Substitutions in an antibody Fv directed against an Oricola NIPSNAP family protein

The surface covered by the Fv on its target, a NIPSNAP family protein from Oricola, comprised a helical stretch rich in charged side chains and a second, alanine-rich helix with its adjoining loop. All structures and binding changes were computational predictions, with nothing measured in the laboratory.

Target sequence: MLYEMRVYEHVEGCADKVRQRFIEEVVPRLPGHGIELLGVFTDADSGMLTYLTRYEDEEARDKAWASFGGDEGWKAAKAASEANGPLIAKQHKTVLKPLVPGLPNS

Starting Fv: VH: QVQLQQSGAELMKPGASVKISCKATGYPINYIYLAWVKQRPGHGLEWIGEILLIIGETNYNEKFKGKATFTADTSSNTAYMQLSSLTSEDSAVYYCARLSYASPERNYWGQGTTLTVSS VL: DIQMTQTTSSLSASLGDRVTISCRASQDIRNELNWYQQKPDGTVKLLIYYASKLQSGVPSRFSGSGSGTDYSLTISNLEQEDIATYFCQQFYRLPFTFGGGTKLEIK

Predicted starting complex, target first:
């Protein structure tokens, strides 16, 4: 099993929009692309969106995100929500190894 | 295309409570901000508040705190708004609507529910 | 709260006319503004989102413009089915707020 943490640095003033788009447009689509979501959080100070995913292996992760990136519904939602410019300034992606058995499941 | 179907018109007496329903078809309500909007004759539209069920978030317009309470039932894909301690000022048409912060092109409105409060 | 003002509450026009409905925000809303059509039967439909983007299925005779605090909805070549009340709505900050509406009538 491969675990990955992603952190979105939002554009100034866009924290709520990043969170809303993730909940409305990303979360419901993830299972259809083979992406298992374990938890979704916001940083208590910065409001940065942070979430954990799990995959069989690195190849499964890469295929899953390529499949998600090609989703026509997602592409349309991204384009519409970014009519005034991008919502996310930077993404941080960190591959994780589980240390303690029984990590959170979503 | 997602549709929102609201319960029928209500005739109520002052002091009573009423519960208006909003059934979504074609999309799970747990992933959308479902808003409630009040329209009085000769007045504009007022946003009462919203619920986002998946994270348990409710946001009420300060004007309607204590008046309106939002709930939902995912098994029937139905949202509810309860209005308490009714007065003639509560007589209005009430809409449920999907009102998105980032993706407004997905916004949809129910057909409206007329509430009449009279003695 | 952000106040949305539509100074014209009622507007009369003839079929084929071009009409413009104005909406002013009490502060910069960064083009986070929707236009809605409310038919006489109470049905509400989104026409324009993000100030200028035409909603799918809405005729191209509808257009939106503006920025900052000043926004407009334009209807070209007015048709009978355009008899309705038109509302602007900001979604920049909670609580969401609406203009008072502009009722469009045919002469």
């Amino acid at each position: 099993m491969l675990y990955e943490m992603r952190v979105y640095e939002h554009v100034e003033g866009c924290a709520d929009k990043v969170r809303q788009r993730f909940i409305e447009e990303v979360v419901p689509r993830l299972p259809g692309h083979g992406i298992e979501l374990l938890g979704v959080f916001t940083d208590a100070d910065s409001g940065m969106l942070t979430y954990l995913t799990r995959y069989e292996d690195e190849e499964a992760r890469d295929k899953a995100w390529a499949s998600f990136g090609g989703d026509e519904g997602w592409k349309a939602a991204k384009a519409a929500s970014e009519a005034n410019g991008p919502l996310i300034a930077k993404q941080h992606k960190t591959v994780l190894k589980p240390l303690v058995p029984g990590l959170p499941n979503s | 295309q997602v549709q929102l179907q609201q319960s029928g018109a209500e005739l109520m007496k002052p002091g009573a409570s009423v519960k208006i329903s909003c059934k979504a078809t074609g999309y799970p309500i747990n992933y959308i901000y479902l808003a409630w909007v009040k329209q009085r004759p000769g007045h504009g539209l007022e946003w009462i508040g919203e619920i986002l069920l998946i994270i348990g978030e409710t946001n009420y317009n300060e004007k309607f705190k204590g008046k309106a309470t939002f709930t939902a039932d995912t098994s029937s894909n139905t949202a509810y708004m309860q209005l308490s301690s009714l007065t003639s000022e509560d007589s209005a048409v009430y809409y449920c609507a999907r009102l998105s912060y980032a993706s407004p092109e997905r916004n949809y409105w129910g057909q409206g529910t007329t509430l009449t409060v009279s003695s | 709260d952000i106040q949305m003002t539509q100074t014209t509450s009622s507007l009369s026009a003839s079929l084929g006319d071009r009409v413009t409905i104005s909406c002013r925000a009490s502060q910069d809303i960064r083009n986070e503004l929707n236009w809605y059509q409310q038919k006489p039967d109470g049905t509400v439909k989104l026409l324009i989102y993000y100030a200028s983007k035409l909603q799918s299925g809405v005729p191209s005779r509808f257009s939106g413009s503006g920025s900052g605090t000043d926004y407009s909805l334009t209807i070209s070549n007015l048709e009978q089915e355009d008899i309705a009340t038109y509302f602007c709505q900001q979604f920049y900050r909670l609580p969401f707020t609406f203009g008072g509406g502009t009722k469009l009538e045919i002469k």

Numbering ran sequentially along each chain rather than by an antibody scheme. Binder residues were labelled VH or VL. Each design was made from, and compared with, the best one so far, termed the incumbent.

VL Glu32 to Asp, in CDR-L1, probably made no difference to predicted binding. Glutamate had packed against target Lys17 and formed a salt bridge with it. The shorter aspartate gave up the packing but kept the bridge, suggesting that charge mattered more than reach. The starting Fv remained the incumbent.

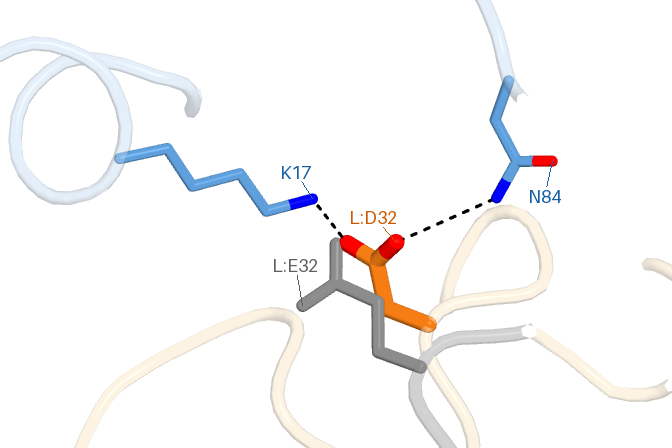
VL Glu32 to Asp near target Lys17 and Asn84, with the old side chain in gray, the new one in orange and target residues in blue. Only one of the repeated predictions is pictured each time, with dashes for its possible hydrogen bonds; the text follows the consensus of the predictions, so the two can differ.

Given VH Tyr101 to Arg, in CDR-H3, the design was expected to far surpass the incumbent in binding the target. Tyrosine had rested against target Gln20 and made backbone hydrogen bonds to target Lys17 and Gln20. Arginine preserved these contacts and added a salt bridge to target Asp16 and another hydrogen bond to Gln20, while VH Arg106 gained a bond to the backbone of target Gly73. A long, cationic hydrogen-bond donor apparently suited this polar patch, and the design became the incumbent.

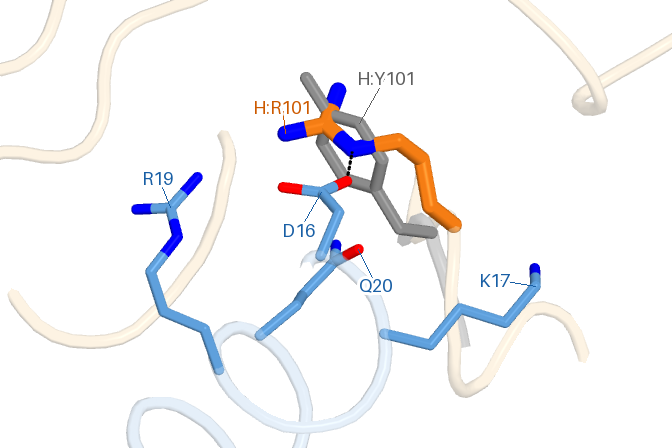
VH Tyr101 to Arg, with target Asp16, Lys17, Arg19 and Gln20.

In the VH Tyr33 to Phe design, predicted recognition of the target was intact. This CDR-H1 position lost its hydrogen bond to target Arg19 and its backbone bond to target Glu24, but the ring still lay against target Gln20. The hydroxyl therefore appeared dispensable, although its removal brought no advantage and was not adopted.

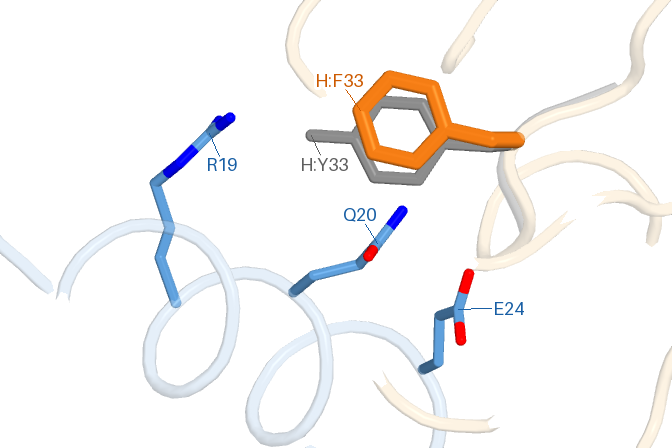
VH Tyr33 to Phe, with target Arg19, Gln20 and Glu24.

VH Ala102 to Pro, in CDR-H3, seemed to diminish modelled affinity sharply. Alanine had fitted against target Lys17, Gln20 and Arg21, with a backbone hydrogen bond to Gln20. Proline lost that bond and the Lys17 contact while gaining a main-chain bond to target Ser81, and neighbouring VH Arg101 lost both its backbone bonds. Proline lacks an amide hydrogen and restricts the main chain, either of which could have disturbed the loop. Alanine was retained.

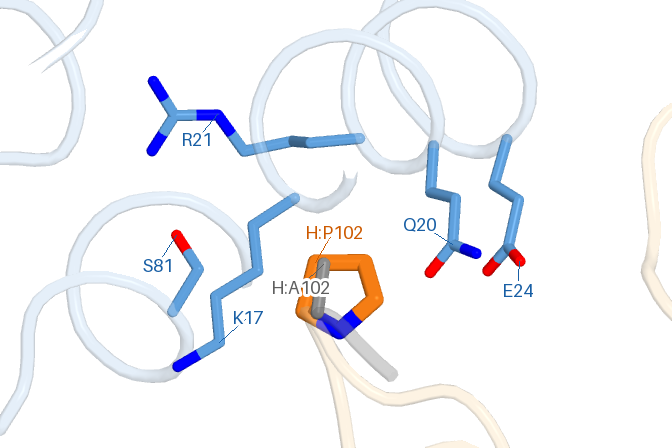
VH Ala102 to Pro, with target Lys17, Gln20, Arg21 and Ser81.

The VH Arg101 to Gln design was predicted to bind the target much worse. Glutamine still packed against target Gln20 and hydrogen-bonded to it, but lost the backbone bond to that residue and the salt bridge to target Asp16. Contacts from VL Tyr49 and VL Lys53 to target Ala80 and Ala83 also disappeared. With both tyrosine and glutamine well behind arginine, positive charge seemed the useful property, and arginine stayed.

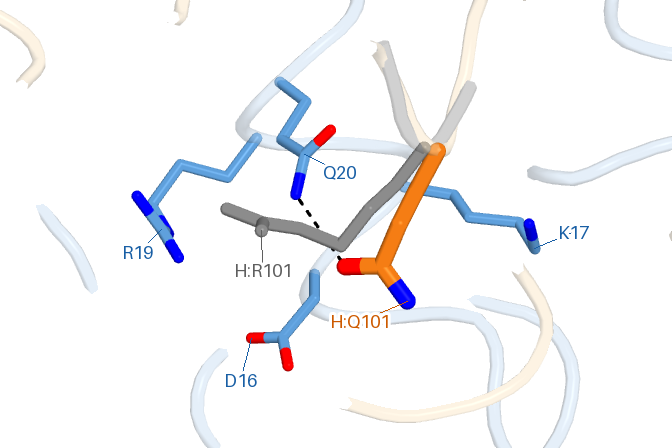
VH Arg101 to Gln, with target Asp16, Lys17, Arg19 and Gln20.

For VL Tyr50 to Asn, in CDR-L2, computed binding went down steeply. The aromatic ring had covered Ala83 and Asn84 in the target loop, whereas asparagine made only a hydrogen bond to the backbone of target Ala80. A small polar group was apparently a poor exchange for broad packing, and the substitution was discarded.

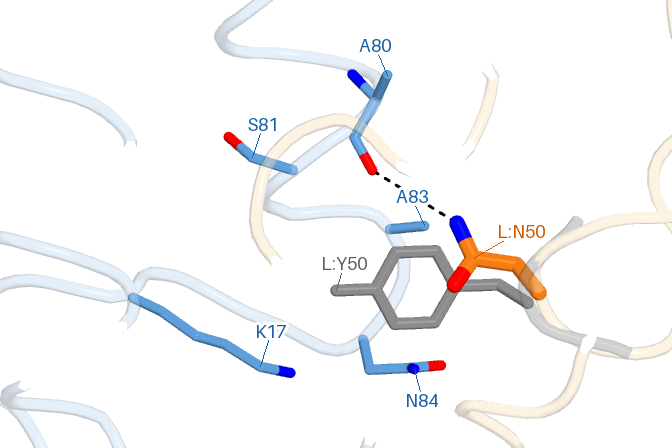
VL Tyr50 to Asn, with target Ala80, Ser81, Ala83 and Asn84.

VH Tyr27 to Arg, in CDR-H1, probably impaired binding, and by a wide predicted margin. Tyrosine had hydrogen-bonded to the backbone of target Glu24 and leaned on target Pro28. Arginine found no stable partner despite the acidic residues nearby. Aromatic rings pack well on proline, a fit that the flexible cation presumably could not reproduce. The incumbent was unchanged.

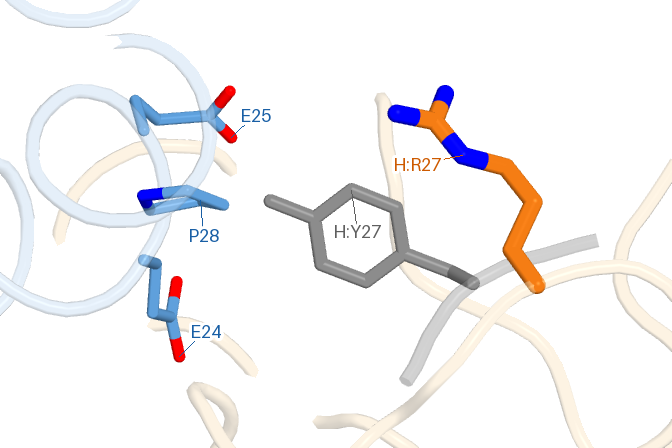
VH Tyr27 to Arg, with target Glu24, Glu25 and Pro28.

Given VH Arg106 to Tyr, in CDR-H3, the design was expected to fall short of the incumbent in binding. Arginine had formed a salt bridge with target Glu25, although it lay close to the like charge of target Arg29. Tyrosine kept the packing on Glu25 and the bond to the target Gly73 backbone, and also reached target Ala77. Losing the bridge seemed to outweigh both the added packing and any relief from repulsion, so arginine was kept.

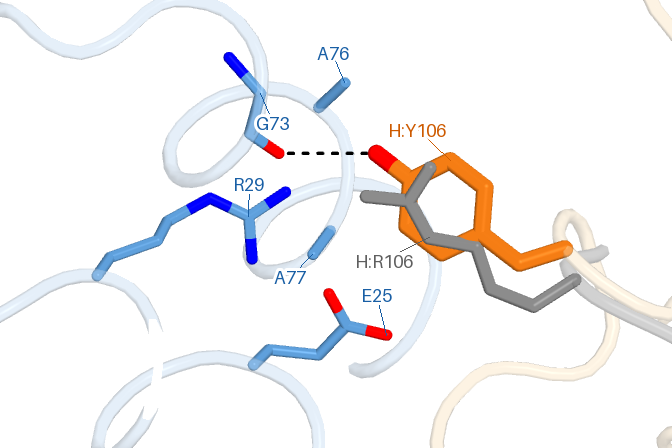
VH Arg106 to Tyr, with target Glu25, Arg29, Gly73 and Ala77.

In the VL Glu32 to Trp design, predicted recognition of the target was far poorer. The substitution replaced the salt-bridge partner of target Lys17 with a bulky neutral ring. The complex could not be modelled reliably, so no new contacts could be assigned. Since aspartate had been tolerated, lost charge and excess size were both plausible causes. The design was set aside.

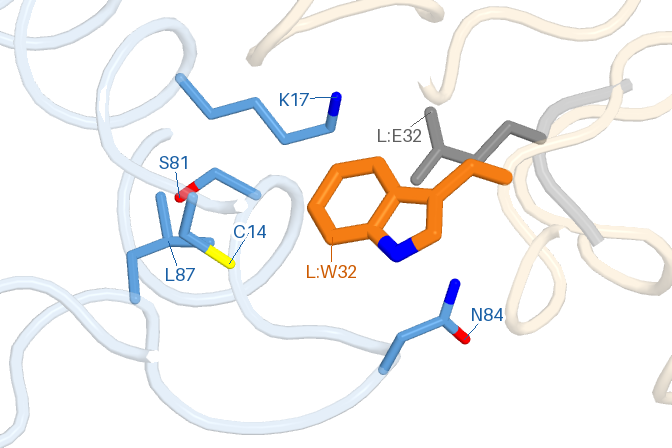
VL Glu32 to Trp, with target Cys14, Lys17, Ser81, Asn84 and Leu87.

VH Ser103 to Thr, in CDR-H3, seemed to enhance modelled affinity. Serine had only grazed the target, whereas threonine packed against target Arg21 and Ala77, one on each helix. Its extra methyl group plausibly filled space between them. Elsewhere, VH Tyr33 exchanged its backbone bond to target Glu24 for packing, and VH Arg101 lost its backbone bond to target Gln20. This design became the incumbent.

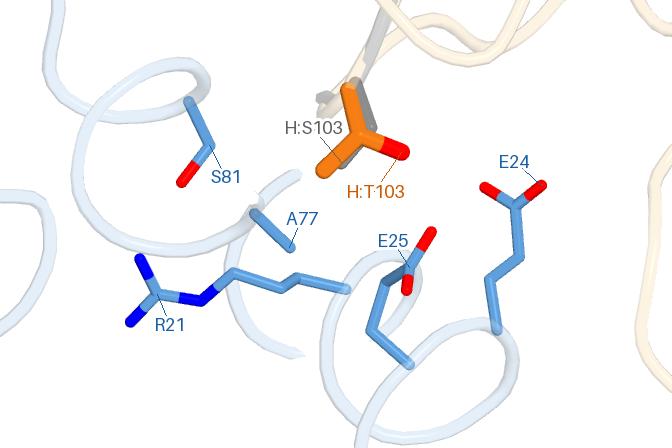
VH Ser103 to Thr, with target Arg21, Glu24, Glu25, Ala77 and Ser81.

The VH Glu105 to Asn design was predicted to bind the target better. Both side chains at this CDR-H3 position lay against target Ala80, so their own contacts did not explain the gain. Nearby, however, VH Ala102 gained packing on target Gln20, and VH Thr103 on target Glu25. A shorter, neutral residue may have let the loop settle while avoiding an unpaired charge beside alanine. The substitution joined VH Arg101 and VH Thr103 in the incumbent.

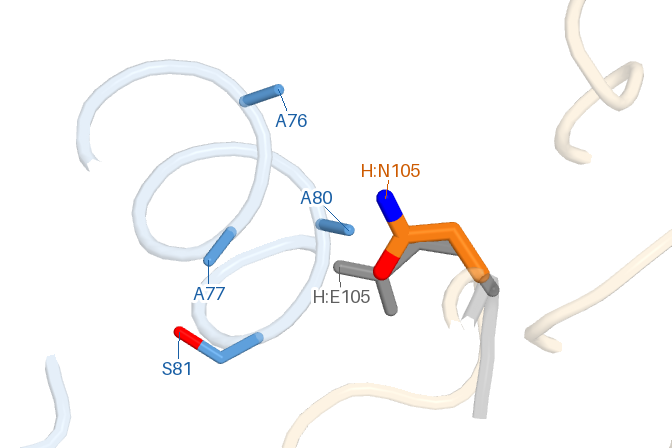
VH Glu105 to Asn, with target Ala76, Ala77, Ala80 and Ser81.

For VL Arg30 to His, in CDR-L1, computed binding stayed about level. Both residues hydrogen-bonded to target Asn84 through their backbone, which probably explained why the change of side chain mattered little. The incumbent kept arginine.

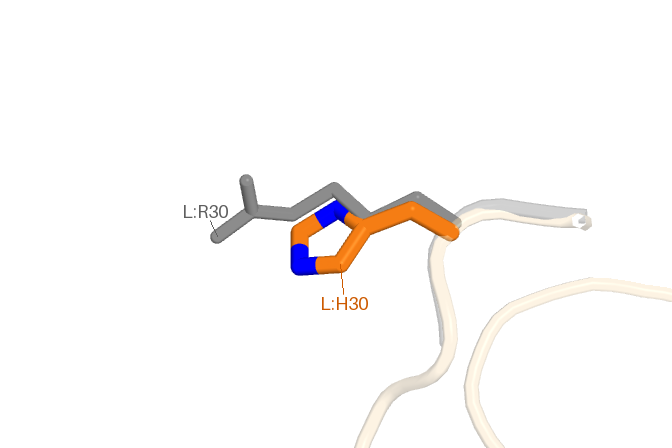
VL Arg30 to His, with no target residue near enough to be drawn.

VL Glu32 to Asp, now made in the updated incumbent, probably made no difference to predicted binding. Either acid formed the salt bridge to target Lys17. Contacts elsewhere shifted in both directions: for example, VH Arg101 recovered a bridge to target Asp16 that had lapsed in the incumbent, while VL Arg30 lost its bond to target Asn84. Glutamate was retained.

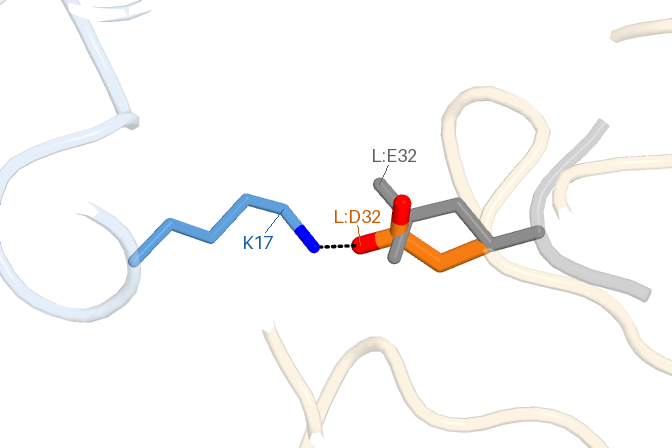
VL Glu32 to Asp, with target Lys17.

Given VH Ser100 to Asp, in CDR-H3, the design was expected to fall far short of the incumbent in binding. The serine hydroxyl had hydrogen-bonded to target Glu24. Aspartate removed that bond and set one carboxylate beside another, most likely turning attraction into repulsion. It was not carried forward.

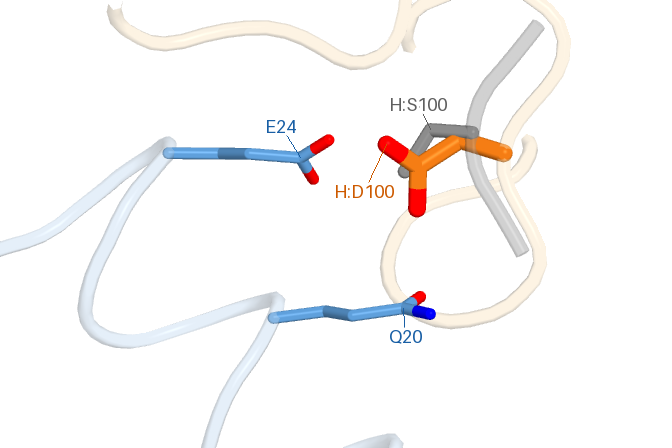
VH Ser100 to Asp, with target Gln20 and Glu24.

In the VH Glu57 to Trp design, predicted recognition of the target was poorer. This CDR-H2 glutamate had formed a salt bridge with target Arg19. Tryptophan made no persistent contact, and nearby VH Ile55 lost its packing on target Ile23. A restored bridge from VH Arg101 to target Asp16 apparently did not compensate, and the incumbent stood.

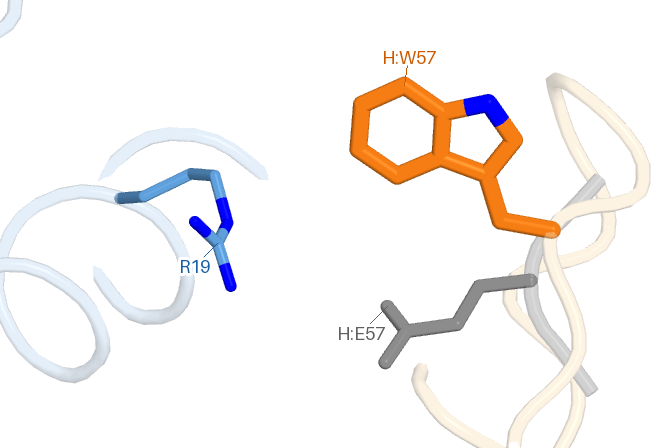
VH Glu57 to Trp, with target Arg19.

The best design overall carried three CDR-H3 substitutions: VH Tyr101 to Arg, VH Ser103 to Thr and VH Glu105 to Asn. It was predicted to bind far better than the starting Fv, and its interface was modelled with confidence.

Final Fv: VH: QVQLQQSGAELMKPGASVKISCKATGYPINYIYLAWVKQRPGHGLEWIGEILLIIGETNYNEKFKGKATFTADTSSNTAYMQLSSLTSEDSAVYYCARLSRATPNRNYWGQGTTLTVSS VL: DIQMTQTTSSLSASLGDRVTISCRASQDIRNELNWYQQKPDGTVKLLIYYASKLQSGVPSRFSGSGSGTDYSLTISNLEQEDIATYFCQQFYRLPFTFGGGTKLEIK

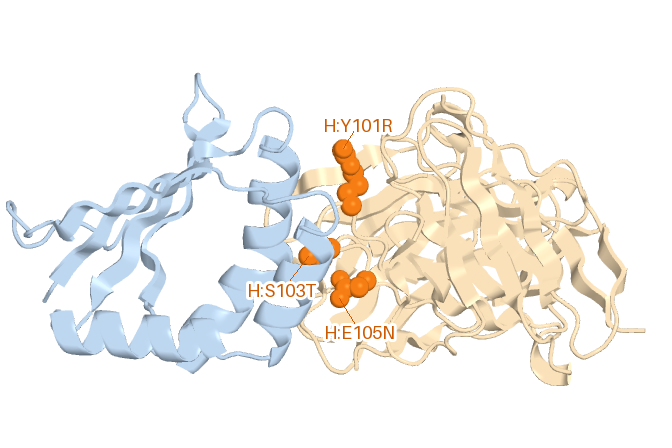
The final complex, with the target in pale blue, the Fv in pale orange and side chains differing from the start as orange spheres.

Taken together, the predictions favored complementary charges along the target's charged helix: an acid at VL 32 for target Lys17, glutamate at VH 57 for target Arg19, and arginine at VH 106 for target Glu25. Arginine at VH 101 gave the largest gain, although its bridge to target Asp16 came and went and was absent from the final model. Elsewhere in CDR-H3 they favored compact, neutral residues: serine at VH 100 bonding to target Glu24, alanine at VH 102, threonine at VH 103 between the helices, and asparagine at VH 105 against target Ala80. Tyrosines were preferred at VH 27, over target Pro28, and at VL 50, over target Ala83 and Asn84.

Phenylalanine at VH 33 and histidine at VL 30 were tolerated. The predictions disfavored an acid facing target Glu24, proline at VH 102, exchanging the rings at VH 27 and VL 50 for the polar side chains tried, and replacing salt-bridge partners with neutral residues, even large aromatic ones.